Scientist: The target is an XRE family plasmid maintenance system antidote protein from Dyadobacter: MDALTKLKLTAVPDTEWVKDAEYRQENRYWLRVSGTIALAVLRTLREKGITQREFAGLMGCSPQYISKIVKGSENLTLETICKMEKVLQIKLIETPFSHLHDEKHSSQAGQ

The starting nanobody, numbered sequentially along its chain, is: EVQLVESGGGLVKPGGSLRLSCAASGFTVRGNTIAWFRQAPGKEREFVSAIIGEDEINYVDSVKGRFTISRDNAKNSLYLQMNSLRAEDTAVYYCAAIARSYGRSRIKMYWGQGTLVTVSS

Computed backbone of the complex, before any changes:
Amino acid sequence: MDALTKLKLTAVPDTEWVKDAEYRQENRYWLRVSGTIALAVLRTLREKGITQREFAGLMGCSPQYISKIVKGSENLTLETICKMEKVLQIKLIETPFSHLHDEKHSSQAGQ
Amino acid sequence: EVQLVESGGGLVKPGGSLRLSCAASGFTVRGNTIAWFRQAPGKEREFVSAIIGEDEINYVDSVKGRFTISRDNAKNSLYLQMNSLRAEDTAVYYCAAIARSYGRSRIKMYWGQGTLVTVSS
Repeated sequence: MDALTKLKLTAVPDTEWVKDAEYRQENRYWLRVSGTIALAVLRTLREKGITQREFAGLMGCSPQYISKIVKGSENLTLETICKMEKVLQIKLIETPFSHLHDEKHSSQAGQ
Repeated sequence: EVQLVESGGGLVKPGGSLRLSCAASGFTVRGNTIAWFRQAPGKEREFVSAIIGEDEINYVDSVKGRFTISRDNAKNSLYLQMNSLRAEDTAVYYCAAIARSYGRSRIKMYWGQGTLVTVSS
């Protein structure tokens, strides 16, 4: 095995690192949103004393999937986001018109 | 103050049935997340069943078709009908809620003290 071949084999791990960095840069806009949602979920679980396994049960999904969500790298569906909001009784997303529906419900005691 | 008080646990033979009750105070069970969890000796507490919001119900796979969760909004109570009980269902059963208490802005997870279910010959 010549030195050039050895060098190419050694460089493969660095190439994977570069590809991962390029992916994160290309997708930074939705990854930032996903990361913000993950942070809110993770803080809620910790503050309320809910384990990820308990949350997975309430969500009807695997603990492994919850782990991916709280890492902030998951491209979440709106269905999943809304279910997390319902289970935890928190707000994770808004649109410019969200308050047209939420204001009547948000006037209930405890909001 | 939020309180969750479980009752209805006991000793039952395999194949038997029990009905657990959880009386809630300090919040309304309607529209909140309310659930049953259980903890067998030496094991982590595990999810059993939940009612989420108005009508979404989840069960852990091992109890599907045997356990039925229900809610009585007038009595502010949660129930778990447990049929076809097995030895592996032996545990302390906890009522739990993710709710905002009356007069408070924070959402918390609340736990009852638990009721023991023993399934044994």

Colleague: Every structure and every effect on binding here is a computed prediction, not a measurement.

Scientist: The first trial is N58S, in the binder's CDR2. How would you characterise its effect on binding?

Colleague: N58 hydrogen-bonds to the backbone of target L58. The edit is very unfavourable: predicted binding suffers badly, and the model finds no reliable pose. Serine is probably too short to make the same bond. The starting design remains the template, the best design so far, on which edits are made.

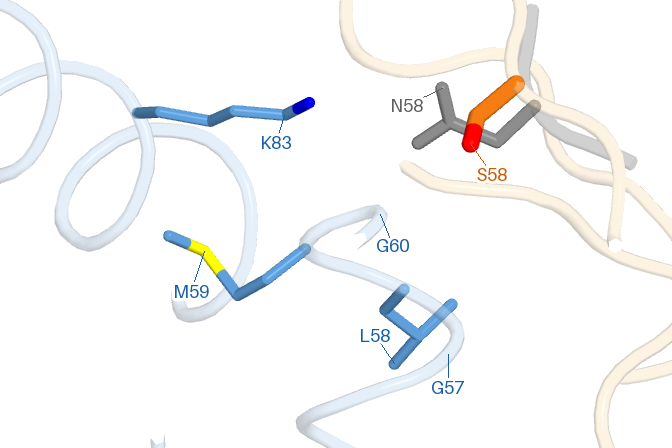
N58S is shown beside target L58, M59 and G60, with the old side chain gray, the new one orange and target residues blue. Throughout, dashed lines are the polar contacts of just the one model drawn; a bond that most other predictions lack is treated as absent in the text.

Scientist: What happens to binding if we go with I98V/R100Y, in CDR3?

Colleague: I98 rests against target I50 and L88 and makes a backbone hydrogen bond to target Q89, which R100 only grazes. Predicted binding gets much weaker, so neither edit stays. The variant cannot be placed with confidence. Valine may underfill the hydrophobic contact, but the tyrosine could also be responsible.

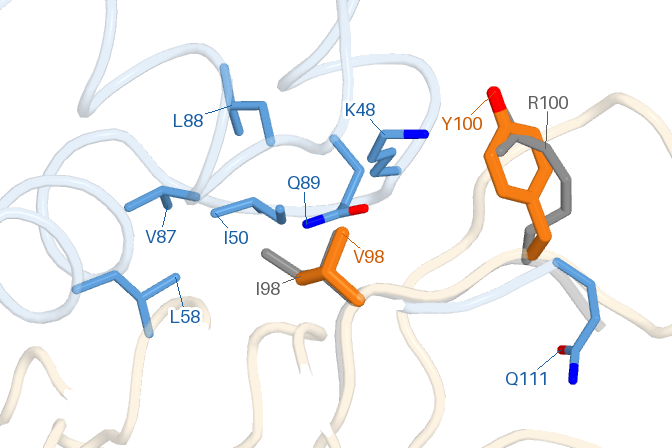
I98V/R100Y is shown with target I50, L88 and Q89.

Scientist: Is M109E predicted to be an improvement on the template?

Colleague: M109, in CDR3, lies against target K48 and I50. No, it is a large step backward, with no dependable pose. A nearby lysine might seem to invite an acid, but this spot probably needs nonpolar contact with the isoleucine and the lysine's hydrocarbon stem. Methionine stays.

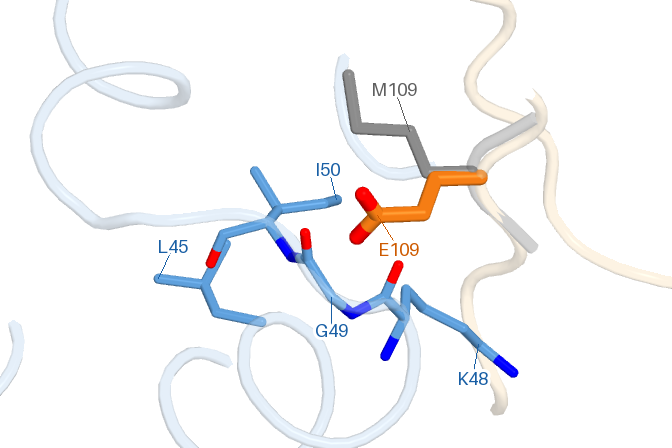
M109E is overlaid on the template's pose beside target K48, G49 and I50.

Scientist: How would you characterise M109D?

Colleague: It replaces the same methionine against target K48 and I50, and it is unfavourable: predicted binding suffers, though less than with glutamate. Again no clear pose emerges, plausibly because a charge displaces a greasy contact. The contacts don't explain why the two acids differ. The template is unchanged.

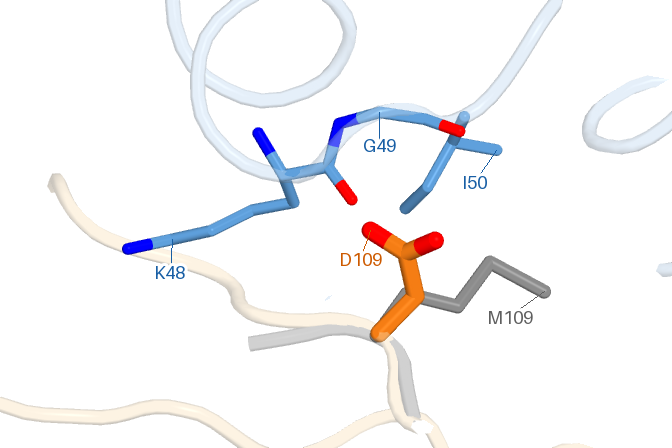
M109D is overlaid on the template's pose beside target K48, G49 and I50.

Scientist: What happens with N32S/K108N?

Colleague: N32, in CDR1, leans on target Q89 and hydrogen-bonds to it, while K108, in CDR3, just brushes target K48. Predicted binding improves, and both edits enter the template. S32 now hardly reaches Q89, and N108 is as marginal as the lysine, so the contacts don't explain the gain. Removing a positive charge near target K48 might help, but neither edit is tested alone.

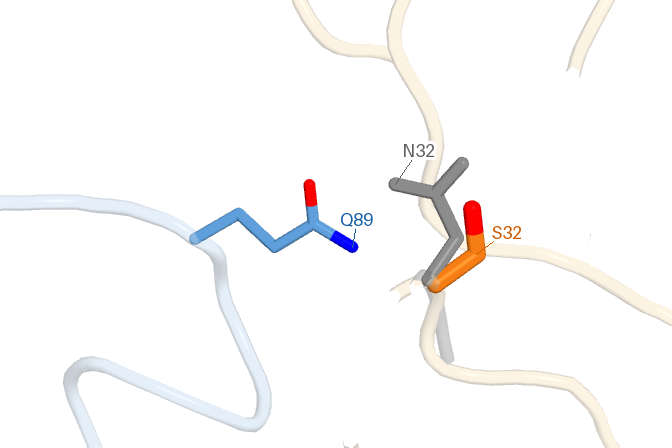
N32S is shown with target Q89.

Scientist: Is E56Q/N58E expected to improve on that template?

Colleague: In CDR2, E56 forms salt bridges with target K83 and K86, and N58 bonds to the backbone of target L58. No, the prediction is a big step backward, without a credible pose, and both edits are dropped. Glutamine cannot form salt bridges, and glutamate cannot donate a hydrogen bond to a backbone carbonyl. Either loss could matter.

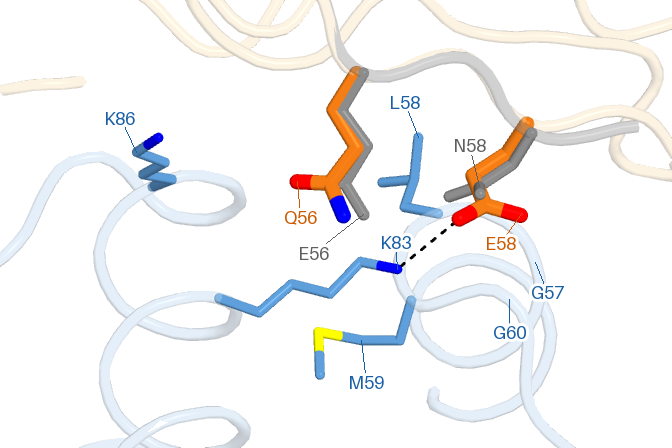
E56Q/N58E is shown with target L58, K83 and K86.

Scientist: Characterise the effect of I107D for me.

Colleague: I107, in CDR3, makes a backbone hydrogen bond to target K48 and sits against target Q89. The edit is strongly unfavourable for predicted binding and is not kept. The binder's placement becomes uncertain. Aspartate offers the same backbone, so the likely trouble is its charge, which is costly to strip of water at an interface.

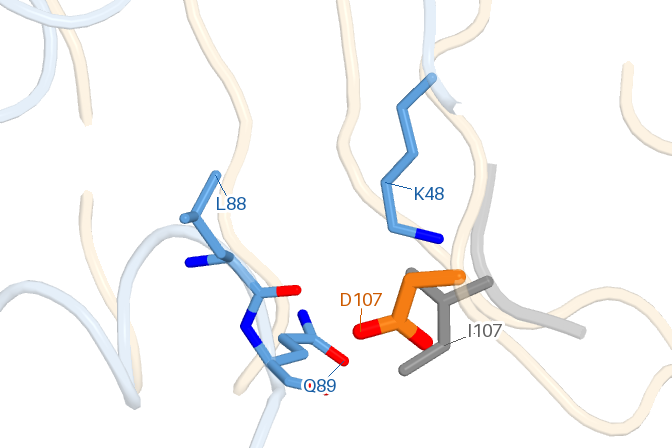
I107D is overlaid on the template's pose beside target K48, L88 and Q89.

Scientist: What happens if we go with G53K?

Colleague: G53, in CDR2, has only a glancing contact with target K86. Computed binding gets far weaker, and no convincing pose is found. The added lysine may repel K86, or the loop may need glycine's small size and backbone freedom. Glycine stays.

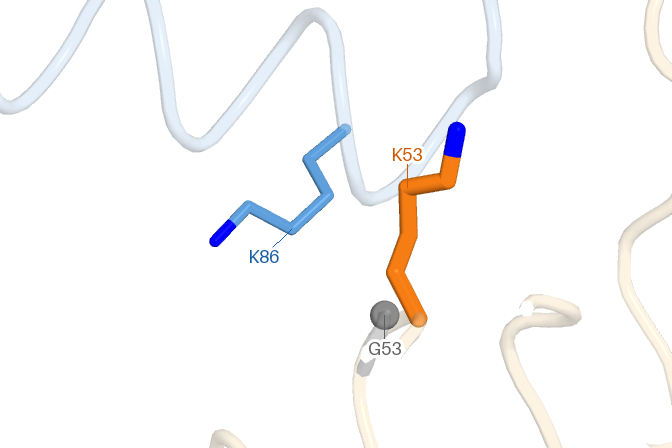
G53K is overlaid on the template's pose beside target K86.

Scientist: Would N58L be an improvement on the template?

Colleague: It replaces the asparagine that bonds to the backbone of target L58. No, it is predicted to be a step backward, so we keep N58. The new leucine nestles against target L58, as binder T33 now does too, but the hydrogen bond is gone. Nonpolar contact apparently doesn't make up for it.

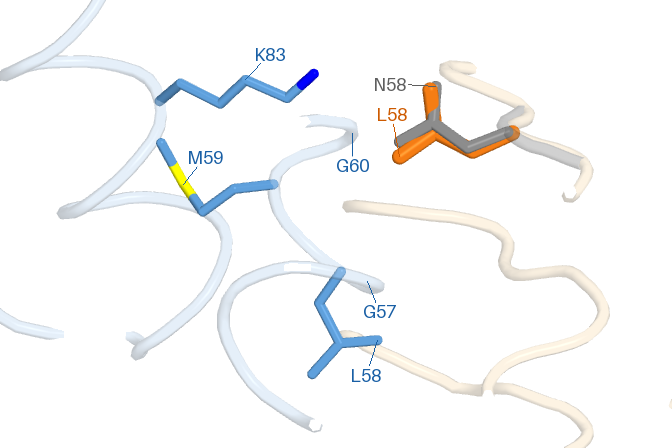
N58L is shown near target L58, M59 and G60, with the template overlaid on the variant's pose.

Scientist: How would you characterise S32W/A50W?

Colleague: S32 skims target Q89, and A50, in CDR2, skims target L58. The pair is very unfavourable: modelled binding suffers heavily, and neither edit is kept. There is no trustworthy pose. Light contact need not mean spare room, and either tryptophan could crowd the interface.

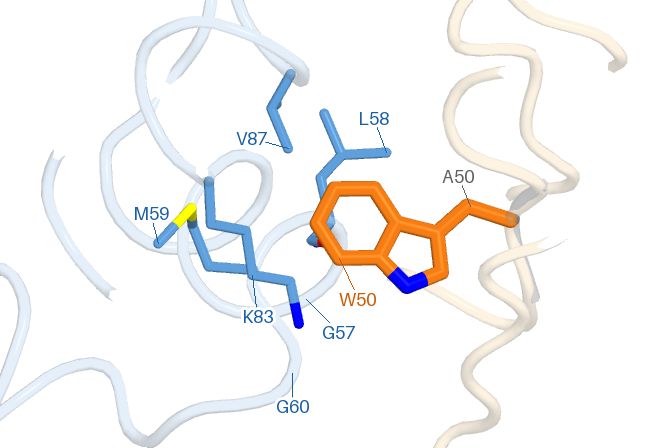
A50W is overlaid on the template's pose beside target L58, M59 and V87.

Scientist: What happens to binding with G31S/R106K?

Colleague: G31, in CDR1, is at the edge of contact with target Q89, as R106, in CDR3, is with target E47. Nothing really happens: predicted binding is roughly unchanged, and the template stands. S31 gains a backbone hydrogen bond to Q89, while K106 has no consistent partner. The effects may be small, or they may cancel.

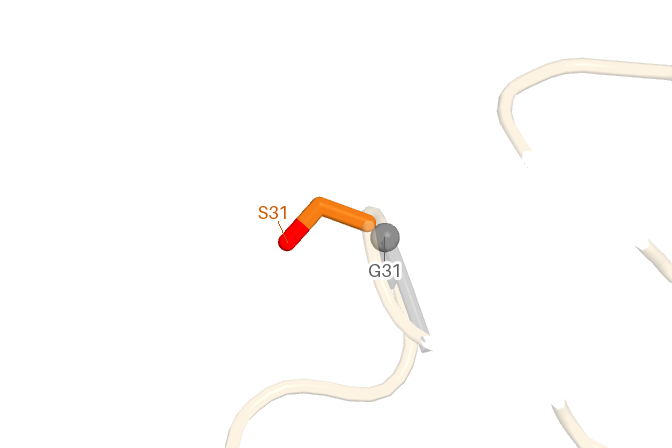
G31S is shown with no target residue close enough to be drawn.

Scientist: Is G31I/I107T predicted to beat the template?

Colleague: G31 scarcely meets target Q89, while I107 rests on it and bonds through its backbone to target K48. Yes, this is an improvement, and both edits carry forward. I31 makes a backbone hydrogen bond to Q89. T107 keeps the old contacts and adds hydrogen bonds to K48 and the Q89 backbone. Elsewhere, binder I98 gains contact with target K48, and framework W111 loses contact with target E54. The added bonds may help, but the credit can't be divided between the edits.

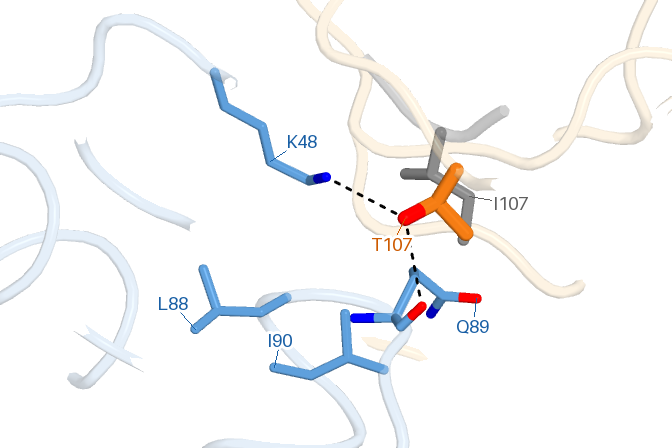
I107T is shown with target K48, L88, Q89 and I90.

Scientist: What is the effect of M109V?

Colleague: M109 still lies across target K48 and I50. The edit is highly unfavourable for predicted binding, and the model cannot settle on a pose. Valine is nonpolar but short and branched, so together with the acids it suggests that this position needs reach as well as hydrophobicity. We keep methionine.

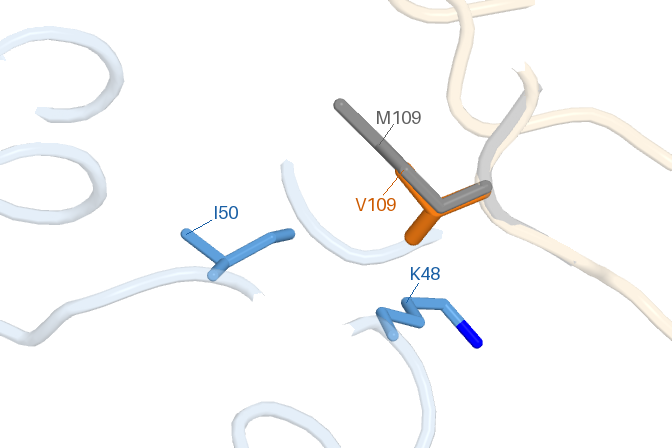
M109V is overlaid on the template's pose beside target K48 and I50.

Scientist: And if we go with I52Y/G53A?

Colleague: In CDR2, I52 presses against target K86 and V87, and G53 grazes K86. Predicted binding gets much weaker, so both edits are discarded. The binder is modelled in a different pose: Y52 hydrogen-bonds to target W17 and contacts W17, A21 and R24, while A53 meets target Q25 and R28. The extra bulk may not fit the original site, and new contacts in such a poorly rated pose deserve little weight.

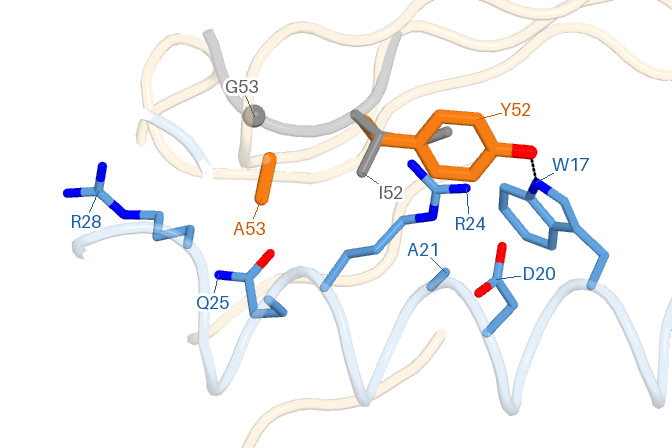
I52Y/G53A is shown near target W17, A21, R24, Q25 and R28, with the template overlaid on the variant's pose.

Scientist: Is A50F an improvement on the template?

Colleague: A50 makes only slight contact with target L58. No, it is predicted to be a major step backward, with no well-defined pose. Here position 50 changes alone, which suggests that an aromatic ring has no room, consistent with the tryptophan trial. Alanine stays.

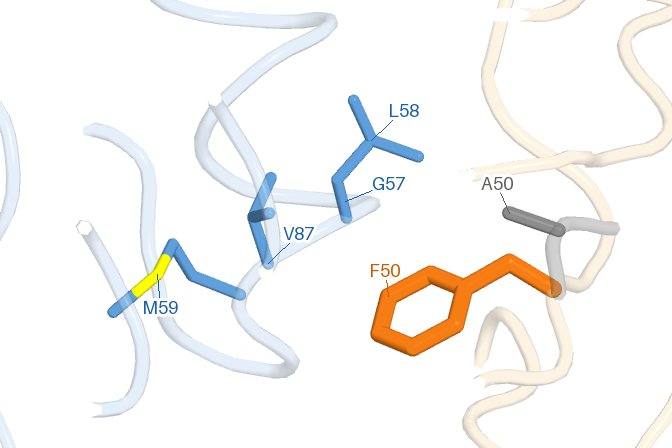
A50F is shown with target G57, L58, M59 and V87.

Scientist: How would you characterise T107A?

Colleague: T107 hydrogen-bonds to target K48 through both backbone and side chain, and it touches target Q89 and bonds to its backbone. The edit is favourable: predicted binding improves, and this becomes the template. A107 loses the side-chain bonds but keeps the backbone bond to K48 and the contact with Q89. Binder R100 now lies against Q89 and hydrogen-bonds to its backbone and side chain. The smaller residue may let the arginine move in, more than repaying the lost bonds.

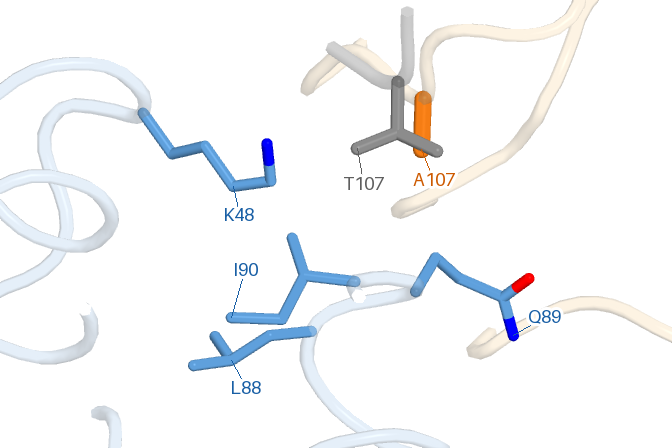
T107A is shown with target K48, L88, Q89 and I90.

Scientist: What happens with N58S/I98Y?

Colleague: N58 bonds to the backbone of target L58 and touches target G60, while I98 sits among target K48, I50, L88 and Q89. Predicted binding gets far weaker, no reliable pose remains, and the template stands. N58S is very damaging alone in the starting design and may be enough here, so the tyrosine's own effect is unknown.

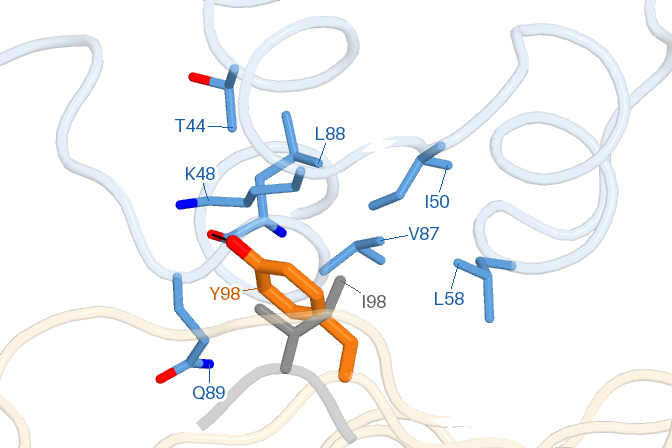
I98Y is shown with target K48, I50, L88 and Q89.

Scientist: Which design comes out best overall?

Colleague: The one carrying G31I/N32S/I107A/K108N relative to the start. It is predicted to bind far better than the starting design, with moderate confidence in its interface: EVQLVESGGGLVKPGGSLRLSCAASGFTVRISTIAWFRQAPGKEREFVSAIIGEDEINYVDSVKGRFTISRDNAKNSLYLQMNSLRAEDTAVYYCAAIARSYGRSRANMYWGQGTLVTVSS

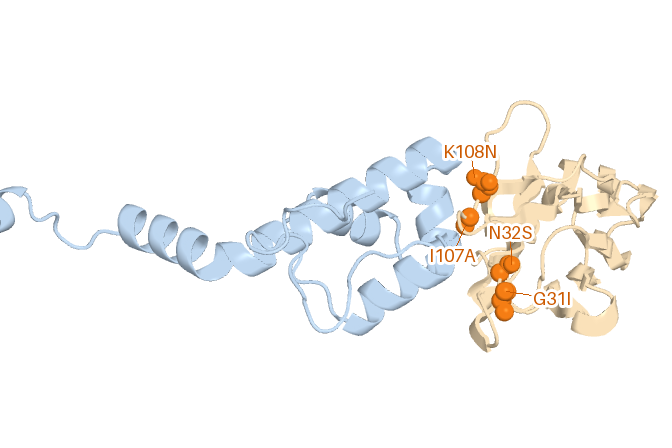
The whole final complex is shown with the target pale blue, the binder pale orange and side chains that differ from the start as orange spheres.

Scientist: So what does this target want from a binder?

Colleague: The predictions favour nonpolar contacts supported by hydrogen bonds and complementary charges. Binder I98 and M109 cover target K48 and I50, framework F37 and F47 cover target L58, and binder I52 meets target K86 and V87. Binder N58 and T33 bond to the target's backbone, while binder I31, R100 and A107 gather around target Q89. Salt bridges join binder D55, E56, R45 and R106 to target K86, K83, E54 and E47, respectively, though no trial isolates their value.

The clearest predicted preferences are a long, flexible nonpolar side chain at binder position 109, asparagine's amide at 58, and a small uncharged residue at 107. Positions 50 and 53 appear best left small. The predictions argue against acids at 107 or 109, valine at 109, serine or leucine at 58, lysine at 53 and an aromatic ring at 50. They also lean toward keeping isoleucine at 52 and 98, though that rests only on paired edits.